Reshaping an antibody Fv against an apoptosis inducing membrane protein

The target was an apoptosis inducing membrane protein from Pseudomonadota, possibly a single domain of it: MAKYITLDTANDGNVHINTDQILYAETASSTAGDIYLSNGTHKLTVTGTGLTSGFAENVNTALVTAAETSWTNAAVAVSKDGGLVFTSIAIGTV

The starting Fv, with each chain numbered sequentially, was: VH: QVQLQQSGDDLVKPGASVKLSCKASGYTFTNHSMDWIKQRPGQGLEWIGRILTLVGYAYYNEIFKGKATLTVDISSSTAYIQLSSLSSEDSAVYFCARRSSDGYALGYWGQGTSVTVSS VL: DIQMTQSPASLSASVGETVTITCRTSGDIDKELAWYQQKQGKSPQLLVYNANNLADGVPSRFSGSGSVTQYTLKISSLQPEDFGNYYCQHYYKLPLTFGGGTKVEIK

Folding the sequences together gives this model.
């Protein structure tokens, strides 16, 4: 059963990420959050502002919520609590 | 305030192993990766690897695979590096470092641990 | 892997002089480059990140510039506390690599 988290970005829209593809989320800086992918070679970089206020925490909370959801195609929004702004998302190498 | 406190210096014999620690404070340990860097006496800096602290997955510089093993203990907010089959080339200062809050560069460094391998 | 060639390996300068250190990369690193200062017996300290951004608390006499494969650290009006070793480092992709270092000595 596929479960997703979503990131509502200003430039790239509401992006869905399959939770099975997420290895680790890191608050890289106030303007960058990294989501390391399970293939071990790529990451998603979320560009934004205020990310030191809780990027990794908010992603982790969304992942826990998605894991607790019953058998539906659940998509859990990553919270912007703490004043987070998501601007764009791009794939890159680790 | 972010602080990285490393274990004390070691004098060890060739062929032995050593495990060095880096205790983090002032931030949520599992929200940030930890890097390890080697510096031989009078030499430059070499990146050893990065550990993703929440999950214990590590990326290694190829030249340190088989030499270095990175681990964490989440409950104590401590990262470890174990160095195996020590030789004189392993005599160095070993640093732990975390990325800066303002960018991807390494902005927070431990004080370093000196490992001396003597015959 | 991205190779980092730092020059010069050493230089001598007097207090008040301006010095320039260069770092050349084997591939485009999109300005994902840092400069560190390391005084003898101490940990490296971040001076510049993203090629041209000064880290907090770093005096304005330090500045970074460059793009693509060529990057420069400039130290204007050298002070006694500026003598030591300087390293460039990229974080464009793993593995991270450092330049060979530049020792800045008092003339």

All structures and changes in binding came from a computational model assessing predicted interfaces, and none was measured.

Round 1. The heavy-chain L54F variant, modelled in complex with the target, was seemingly a much weaker binder than the starting design, the initial reference. Heavy-chain L54, in CDR-H2, had rested against target Y24, which lies in a strand. With phenylalanine there, the antibody could not be placed on the target with confidence, so there were no new contacts to inspect. Both side chains are hydrophobic, which suggested that the trouble lay in the size or shape of the rigid ring. The reference was kept.

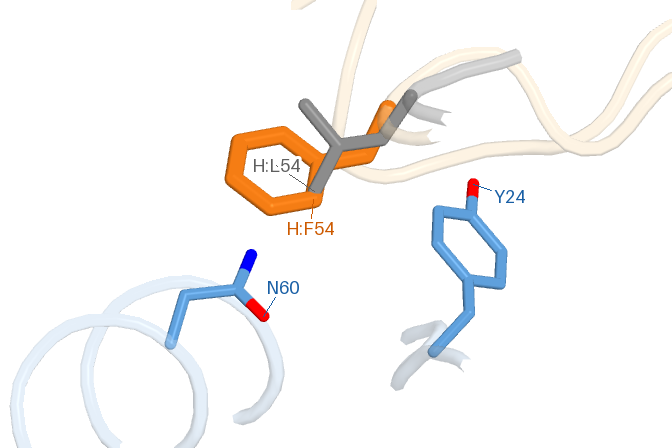
Heavy-chain L54F is shown near target Y24 and N60, with the old side chain in gray, the new one in orange and target residues in blue. Dashes in these pictures mark polar contacts in a single prediction; a bond that most other predictions lack is treated as absent in the text.

Round 2. With heavy-chain T30L and G103V, predicted binding fell far short of the reference. Heavy-chain T30, in CDR-H1, had hydrogen-bonded to target Y24 through its backbone, while G103, in CDR-H3, had only grazed target A28 and S29. The variant had no reliable docked position. Leucine retains the backbone groups, so it need not have broken the bond directly, and valine cannot adopt many of the backbone angles open to glycine. Either swap could have disturbed its loop, and neither was kept.

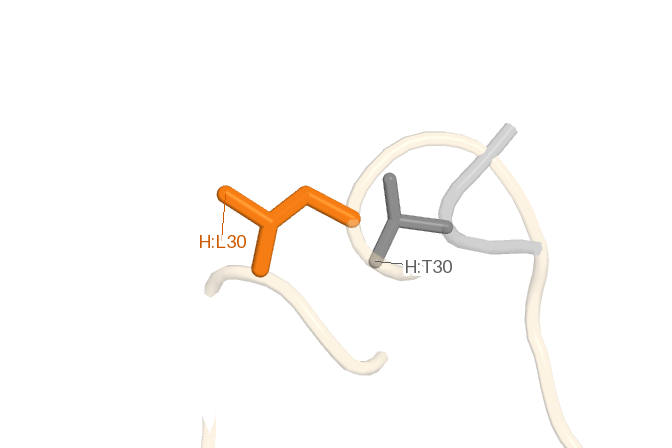
Heavy-chain T30L is shown, with no target residue close enough to be drawn.

Round 3. Heavy-chain L54A with light-chain K93E was predicted to preserve affinity at about the level of the reference. The alanine still lay against target Y24, as the leucine had. Light-chain K93, in CDR-L3, had brushed target T93 and V94, and the glutamate brushed only V94. Unless the swaps offset each other, the charge at this fringe position mattered little, and heavy-chain position 54 accepted a smaller side chain more readily than the larger one of round 1. The reference did not change.

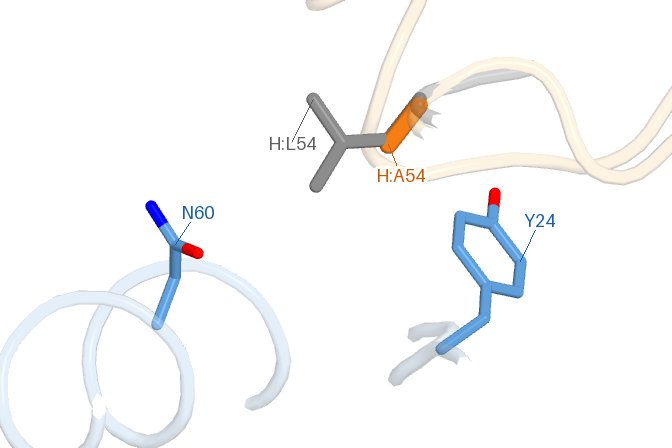
Heavy-chain L54A is shown near target Y24 and N60.

Round 4. Next came heavy-chain L52R with S101N. The pair badly hurt predicted binding. Heavy-chain L52, in CDR-H2, had nestled among target L23, Y24 and Y36, and heavy-chain S101, in CDR-H3, had shared a backbone-to-backbone hydrogen bond with target S30. No trustworthy complex emerged for the variant. Arginine is long and charged, a poor match for a patch of leucine and aromatic rings, so it was the more obvious suspect, although the asparagine could not be cleared. Both were discarded.

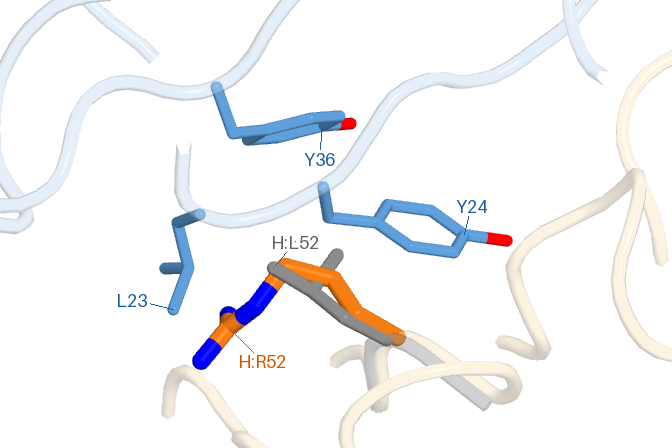
Heavy-chain L52R is overlaid on the reference pose, beside target L23, Y24 and Y36.

Round 5. Under heavy-chain Y57F and G103L, modelled binding was far worse than that of the reference. Heavy-chain Y57, in CDR-H2, had leaned on target L23, and G103 had skimmed target A28 and S29. The variant's placement was too uncertain to read. Phenylalanine keeps the ring, and the lost hydroxyl had shown no hydrogen bond to the target, so the old contacts gave little reason to blame it. Together with round 2, this hinted that heavy-chain position 103 needed glycine, though neither round isolated it. The reference stood.

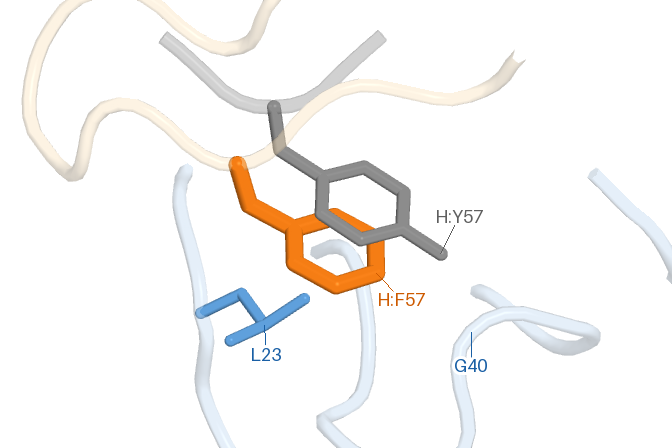
Heavy-chain Y57F is shown near target L23 and G40.

Round 6. The variant carrying heavy-chain L52I and Y104R was seemingly a far weaker binder than the reference when modelled with the target. Heavy-chain Y104, in CDR-H3, had lain across target A28, A32 and D34 and hydrogen-bonded to D34. Arginine might in principle have paired with that aspartate, but no dependable binding arrangement was found. Isoleucine branches closer to the backbone than leucine and may have fitted poorly among target L23, Y24 and Y36. The blame could not be divided, and both swaps were dropped.

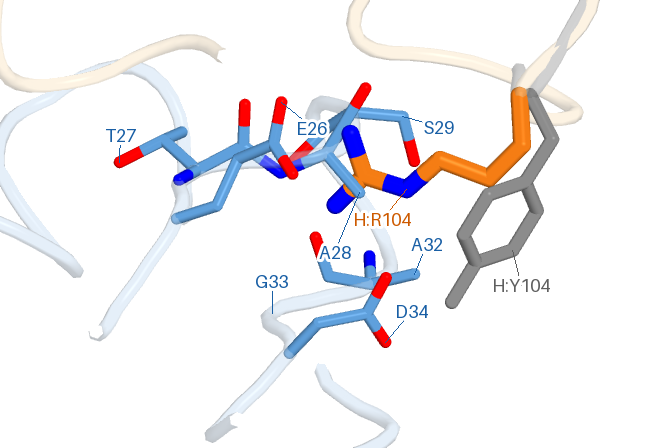
Heavy-chain Y104R is overlaid on the reference pose, near target residues including E26, A28, A32 and D34.

Round 7. The heavy-chain S101D variant's predicted binding outperformed the reference. Like the serine, the aspartate formed a backbone-to-backbone hydrogen bond with S30, in a target loop, and it also reached T52, in a target helix. The slightly longer side chain probably helped by adding that contact while leaving the backbone pairing intact. No salt bridge appeared, so a role for its charge was unclear. This variant became the reference.

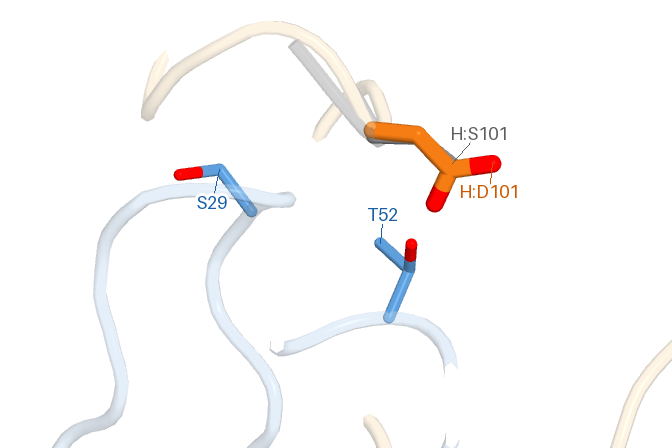
Heavy-chain S101D is shown near target S29 and T52.

Round 8. Heavy-chain S33G with D102E was predicted to reduce affinity sharply relative to the new reference. Heavy-chain S33, in CDR-H1, had bonded to target E26 through both its hydroxyl and its backbone, whereas heavy-chain D102, in CDR-H3, had made only glancing contact with target S29. The variant did not settle convincingly on the target. Glycine removes the hydroxyl, a good partner for a carboxylate, and loosens the backbone. That made S33G the likelier cause, though this was unproven, and neither swap was retained.

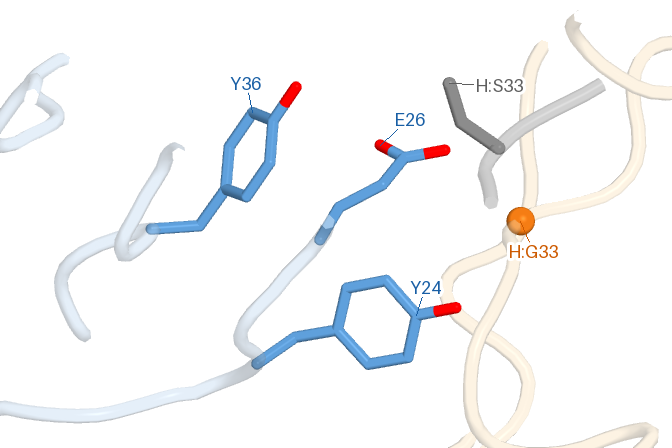
Heavy-chain S33G is shown near target Y24, E26 and Y36.

Round 9. Consider heavy-chain T30I with V55Q. Together they greatly weakened predicted binding. Heavy-chain T30 had offered its backbone to target Y24, and V55, in CDR-H2, had sat against target L23. The variant's contacts could not be established. Glutamine put a polar amide where nonpolar side chains had met, and isoleucine, like the leucine of round 2, replaced the threonine hydroxyl with nonpolar bulk. Either could have been costly, and the reference remained.

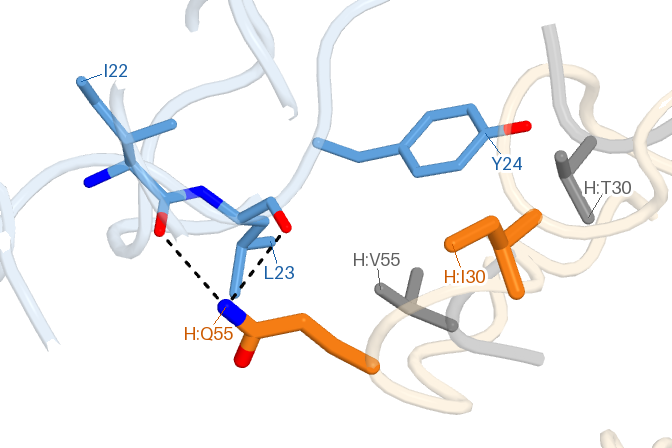
Heavy-chain V55Q and T30I are shown near target I22, L23 and Y24.

Round 10. Under heavy-chain D102S, predicted binding was essentially unaffected. The serine grazed target S29 just as the aspartate had. Removing the negative charge at no apparent cost suggested that this side chain contributed little to the interface, which added some weight to the case against S33G in round 8. The swap was not adopted in this round.

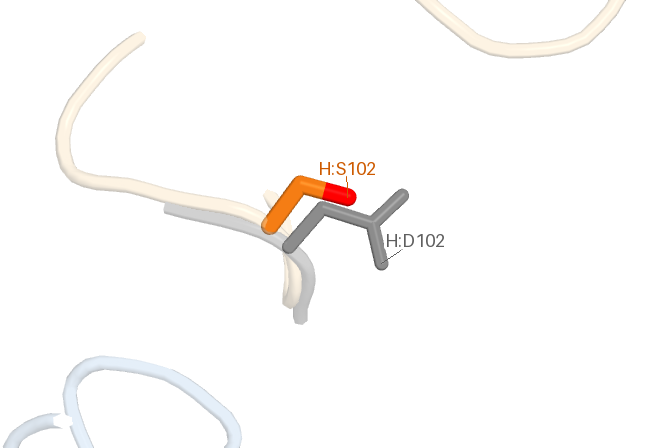
Heavy-chain D102S is shown, with no target residue near enough to appear.

Round 11. The variant with heavy-chain Y104G and light-chain A55M, modelled on the target, was seemingly a stronger binder than the reference. Glycine gave up the tyrosine's contacts with target A28, A32 and D34, including the hydrogen bond. Light-chain position 55, in CDR-L2, had no steady contact with the target before or after. Elsewhere, heavy-chain R50 gained a hydrogen bond to target Y36. Removing the ring may have let the surfaces settle differently, which the long arginine of round 6 might not have allowed, but an indirect effect of the methionine was also possible. Both swaps entered the reference.

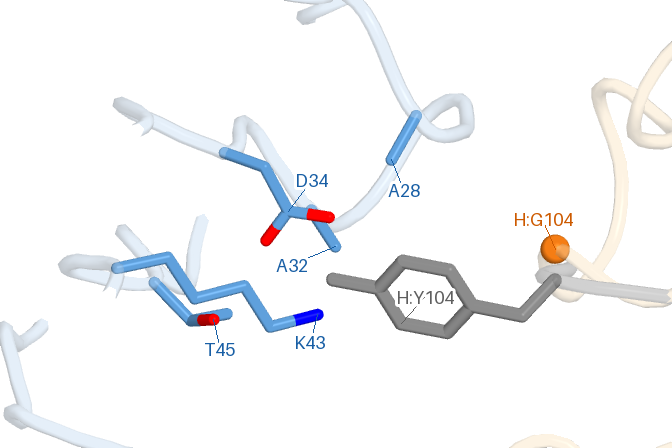
Heavy-chain Y104G is shown near target A28, A32, D34, K43 and T45.

Round 12. With heavy-chain D102S and A105G, predicted binding surpassed the reference. The serine lightly touched target S30 as well as S29, while heavy-chain position 105 held no lasting target contact as either residue. Nearby, heavy-chain D101 gained a further hydrogen bond from its backbone to target S30. A more pliable CDR-H3 may have fitted that target loop more closely. The neutral result of round 10 pointed toward A105G or the combination, but that test had used an earlier reference. Both swaps were carried forward.

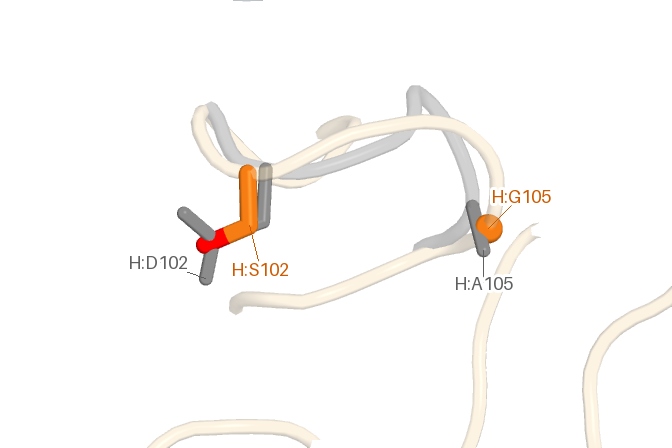
Heavy-chain D102S and A105G are shown, with no target residue within drawing range.

Round 13. Heavy-chain L52I with Y59I, compared with the reference, was predicted to cut affinity severely. Heavy-chain Y59, in CDR-H2, had touched target Y36, G40 and V94 and hydrogen-bonded to the backbone of G40, while L52 had met target L23, Y24 and Y36. No credible pose was obtained. Isoleucine has neither the reach nor the hydroxyl of tyrosine, and L52I had also featured in the loss of round 6. Either swap, or both, could have spoiled the fit around target Y36, so the reference held.

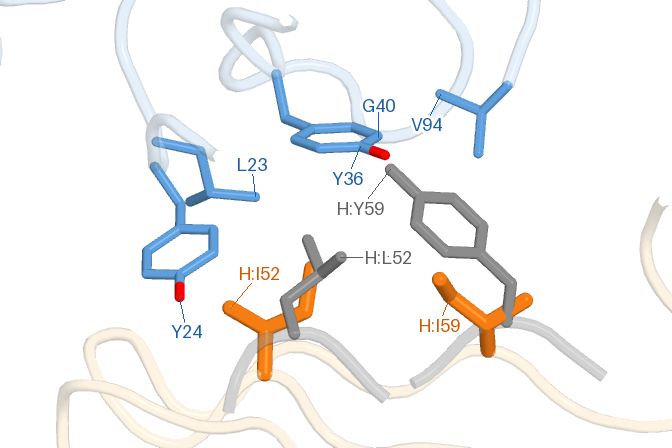
Heavy-chain Y59I and L52I are shown near target L23, Y24, Y36, G40 and V94.

Round 14. Now take heavy-chain D101G. It did great harm to predicted binding. The aspartate had been tied to target S30 by backbone hydrogen bonds and had pressed against target T52, and without it the complex could not be modelled confidently. Glycine can still form backbone bonds, but it has no side chain to reach T52 and may have left an already glycine-rich loop too mobile. As in round 7, a lone swap showed that this position mattered. The aspartate stayed.

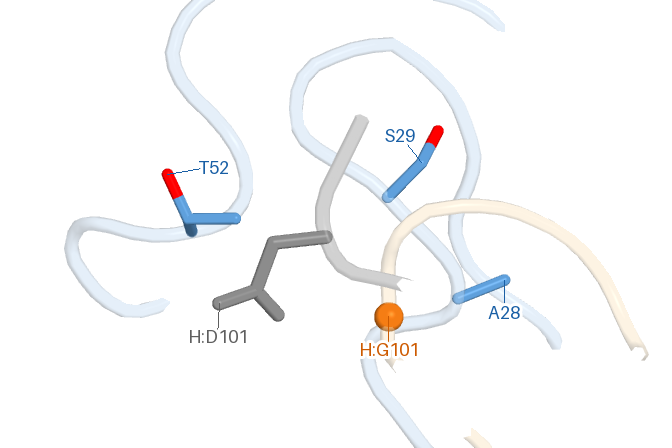
Heavy-chain D101G is shown near target A28, S29 and T52.

Round 15. Under heavy-chain Y57W and light-chain L94A, predicted binding was much worse than that of the reference. Heavy-chain Y57 had contacted target L23. Light-chain L94, in CDR-L3, had lain against target V94 and paired with it backbone to backbone. The variant's position on the target was unresolved. Tryptophan may have been too large, or alanine may have lost hydrophobic contact that steadied the backbone pairing. Neither swap was taken up.

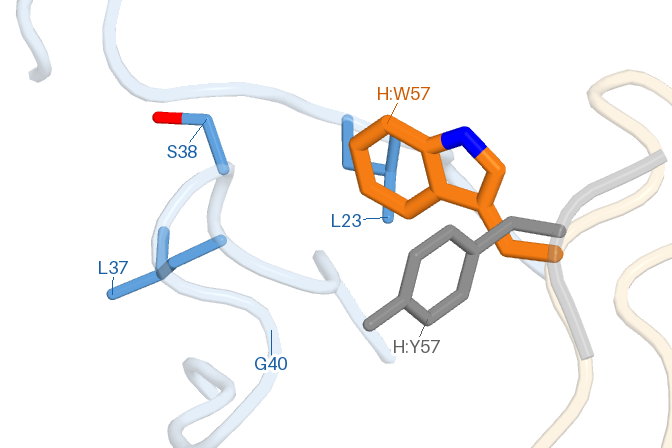
Heavy-chain Y57W is overlaid on the reference pose, near target L23, L37, S38 and G40.

Round 16. The heavy-chain Y59D and S100L variant was seemingly a much poorer binder than the reference in the model. Heavy-chain Y59 had spanned target Y36, G40 and V94, while S100, in CDR-H3, had only brushed target A28 and S29. Again the docking was inconclusive. Aspartate is short and charged and, like the isoleucine of round 13, was unlikely to replace the ring and its bond to G40. The leucine may also have crowded its loop. Both were rejected.

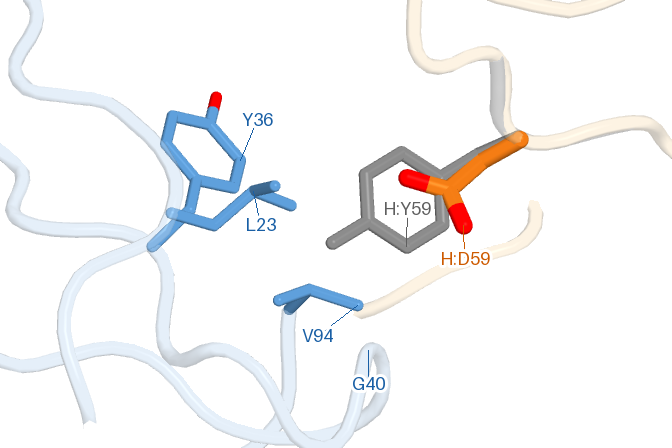
Heavy-chain Y59D is overlaid on the reference pose, beside target L23, Y36, G40 and V94.

The best design overall was the round 12 variant, carrying heavy-chain S101D, D102S, Y104G and A105G and light-chain A55M. It had a confidently modelled interface and was predicted to bind far better than the starting Fv. Its sequence was: VH: QVQLQQSGDDLVKPGASVKLSCKASGYTFTNHSMDWIKQRPGQGLEWIGRILTLVGYAYYNEIFKGKATLTVDISSSTAYIQLSSLSSEDSAVYFCARRSDSGGGLGYWGQGTSVTVSS VL: DIQMTQSPASLSASVGETVTITCRTSGDIDKELAWYQQKQGKSPQLLVYNANNLMDGVPSRFSGSGSVTQYTLKISSLQPEDFGNYYCQHYYKLPLTFGGGTKVEIK

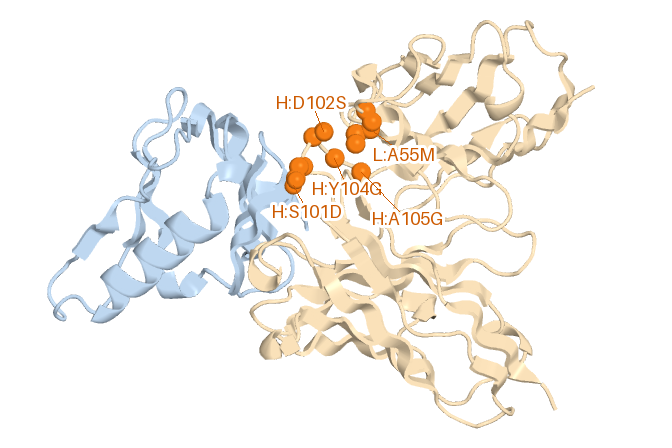
The whole final complex is shown with the target in pale blue, the binder in pale orange and the side chains that differ from the start as orange spheres.

On this target, the predictions favored a close hydrophobic fit from CDR-H2. Heavy-chain L52, L54, V55 and Y57 covered the patch formed by target L23, Y24 and Y36, and Y59 supplied a ring and hydroxyl reaching target G40. Heavy-chain T53 and R50 added hydrogen bonds to target Y24 and Y36, respectively, and light-chain L94 met target V94. Heavy-chain position 54 appeared to tolerate alanine but not phenylalanine.

Along the target strand from Y24 to T27, the predictions favored keeping the hydrogen bonds of heavy-chain T30, N31, H32 and S33, notably the serine hydroxyl facing target E26. The positive charge of heavy-chain R99 formed salt bridges with target E26 and D34 despite the nearby target K43, although R99 was never varied. In the rest of CDR-H3, the favored pattern was aspartate at position 101, against target S30 and T52, followed by small residues at 102 to 105.

The clearest things to avoid were phenylalanine at heavy-chain position 54 and glycine at 101, each predicted to be very damaging alone. Replacing heavy-chain T30, S33, L52, V55, Y57, Y59, S100 or G103, or light-chain L94, also accompanied large predicted losses, but always alongside another swap, so those warnings were less certain.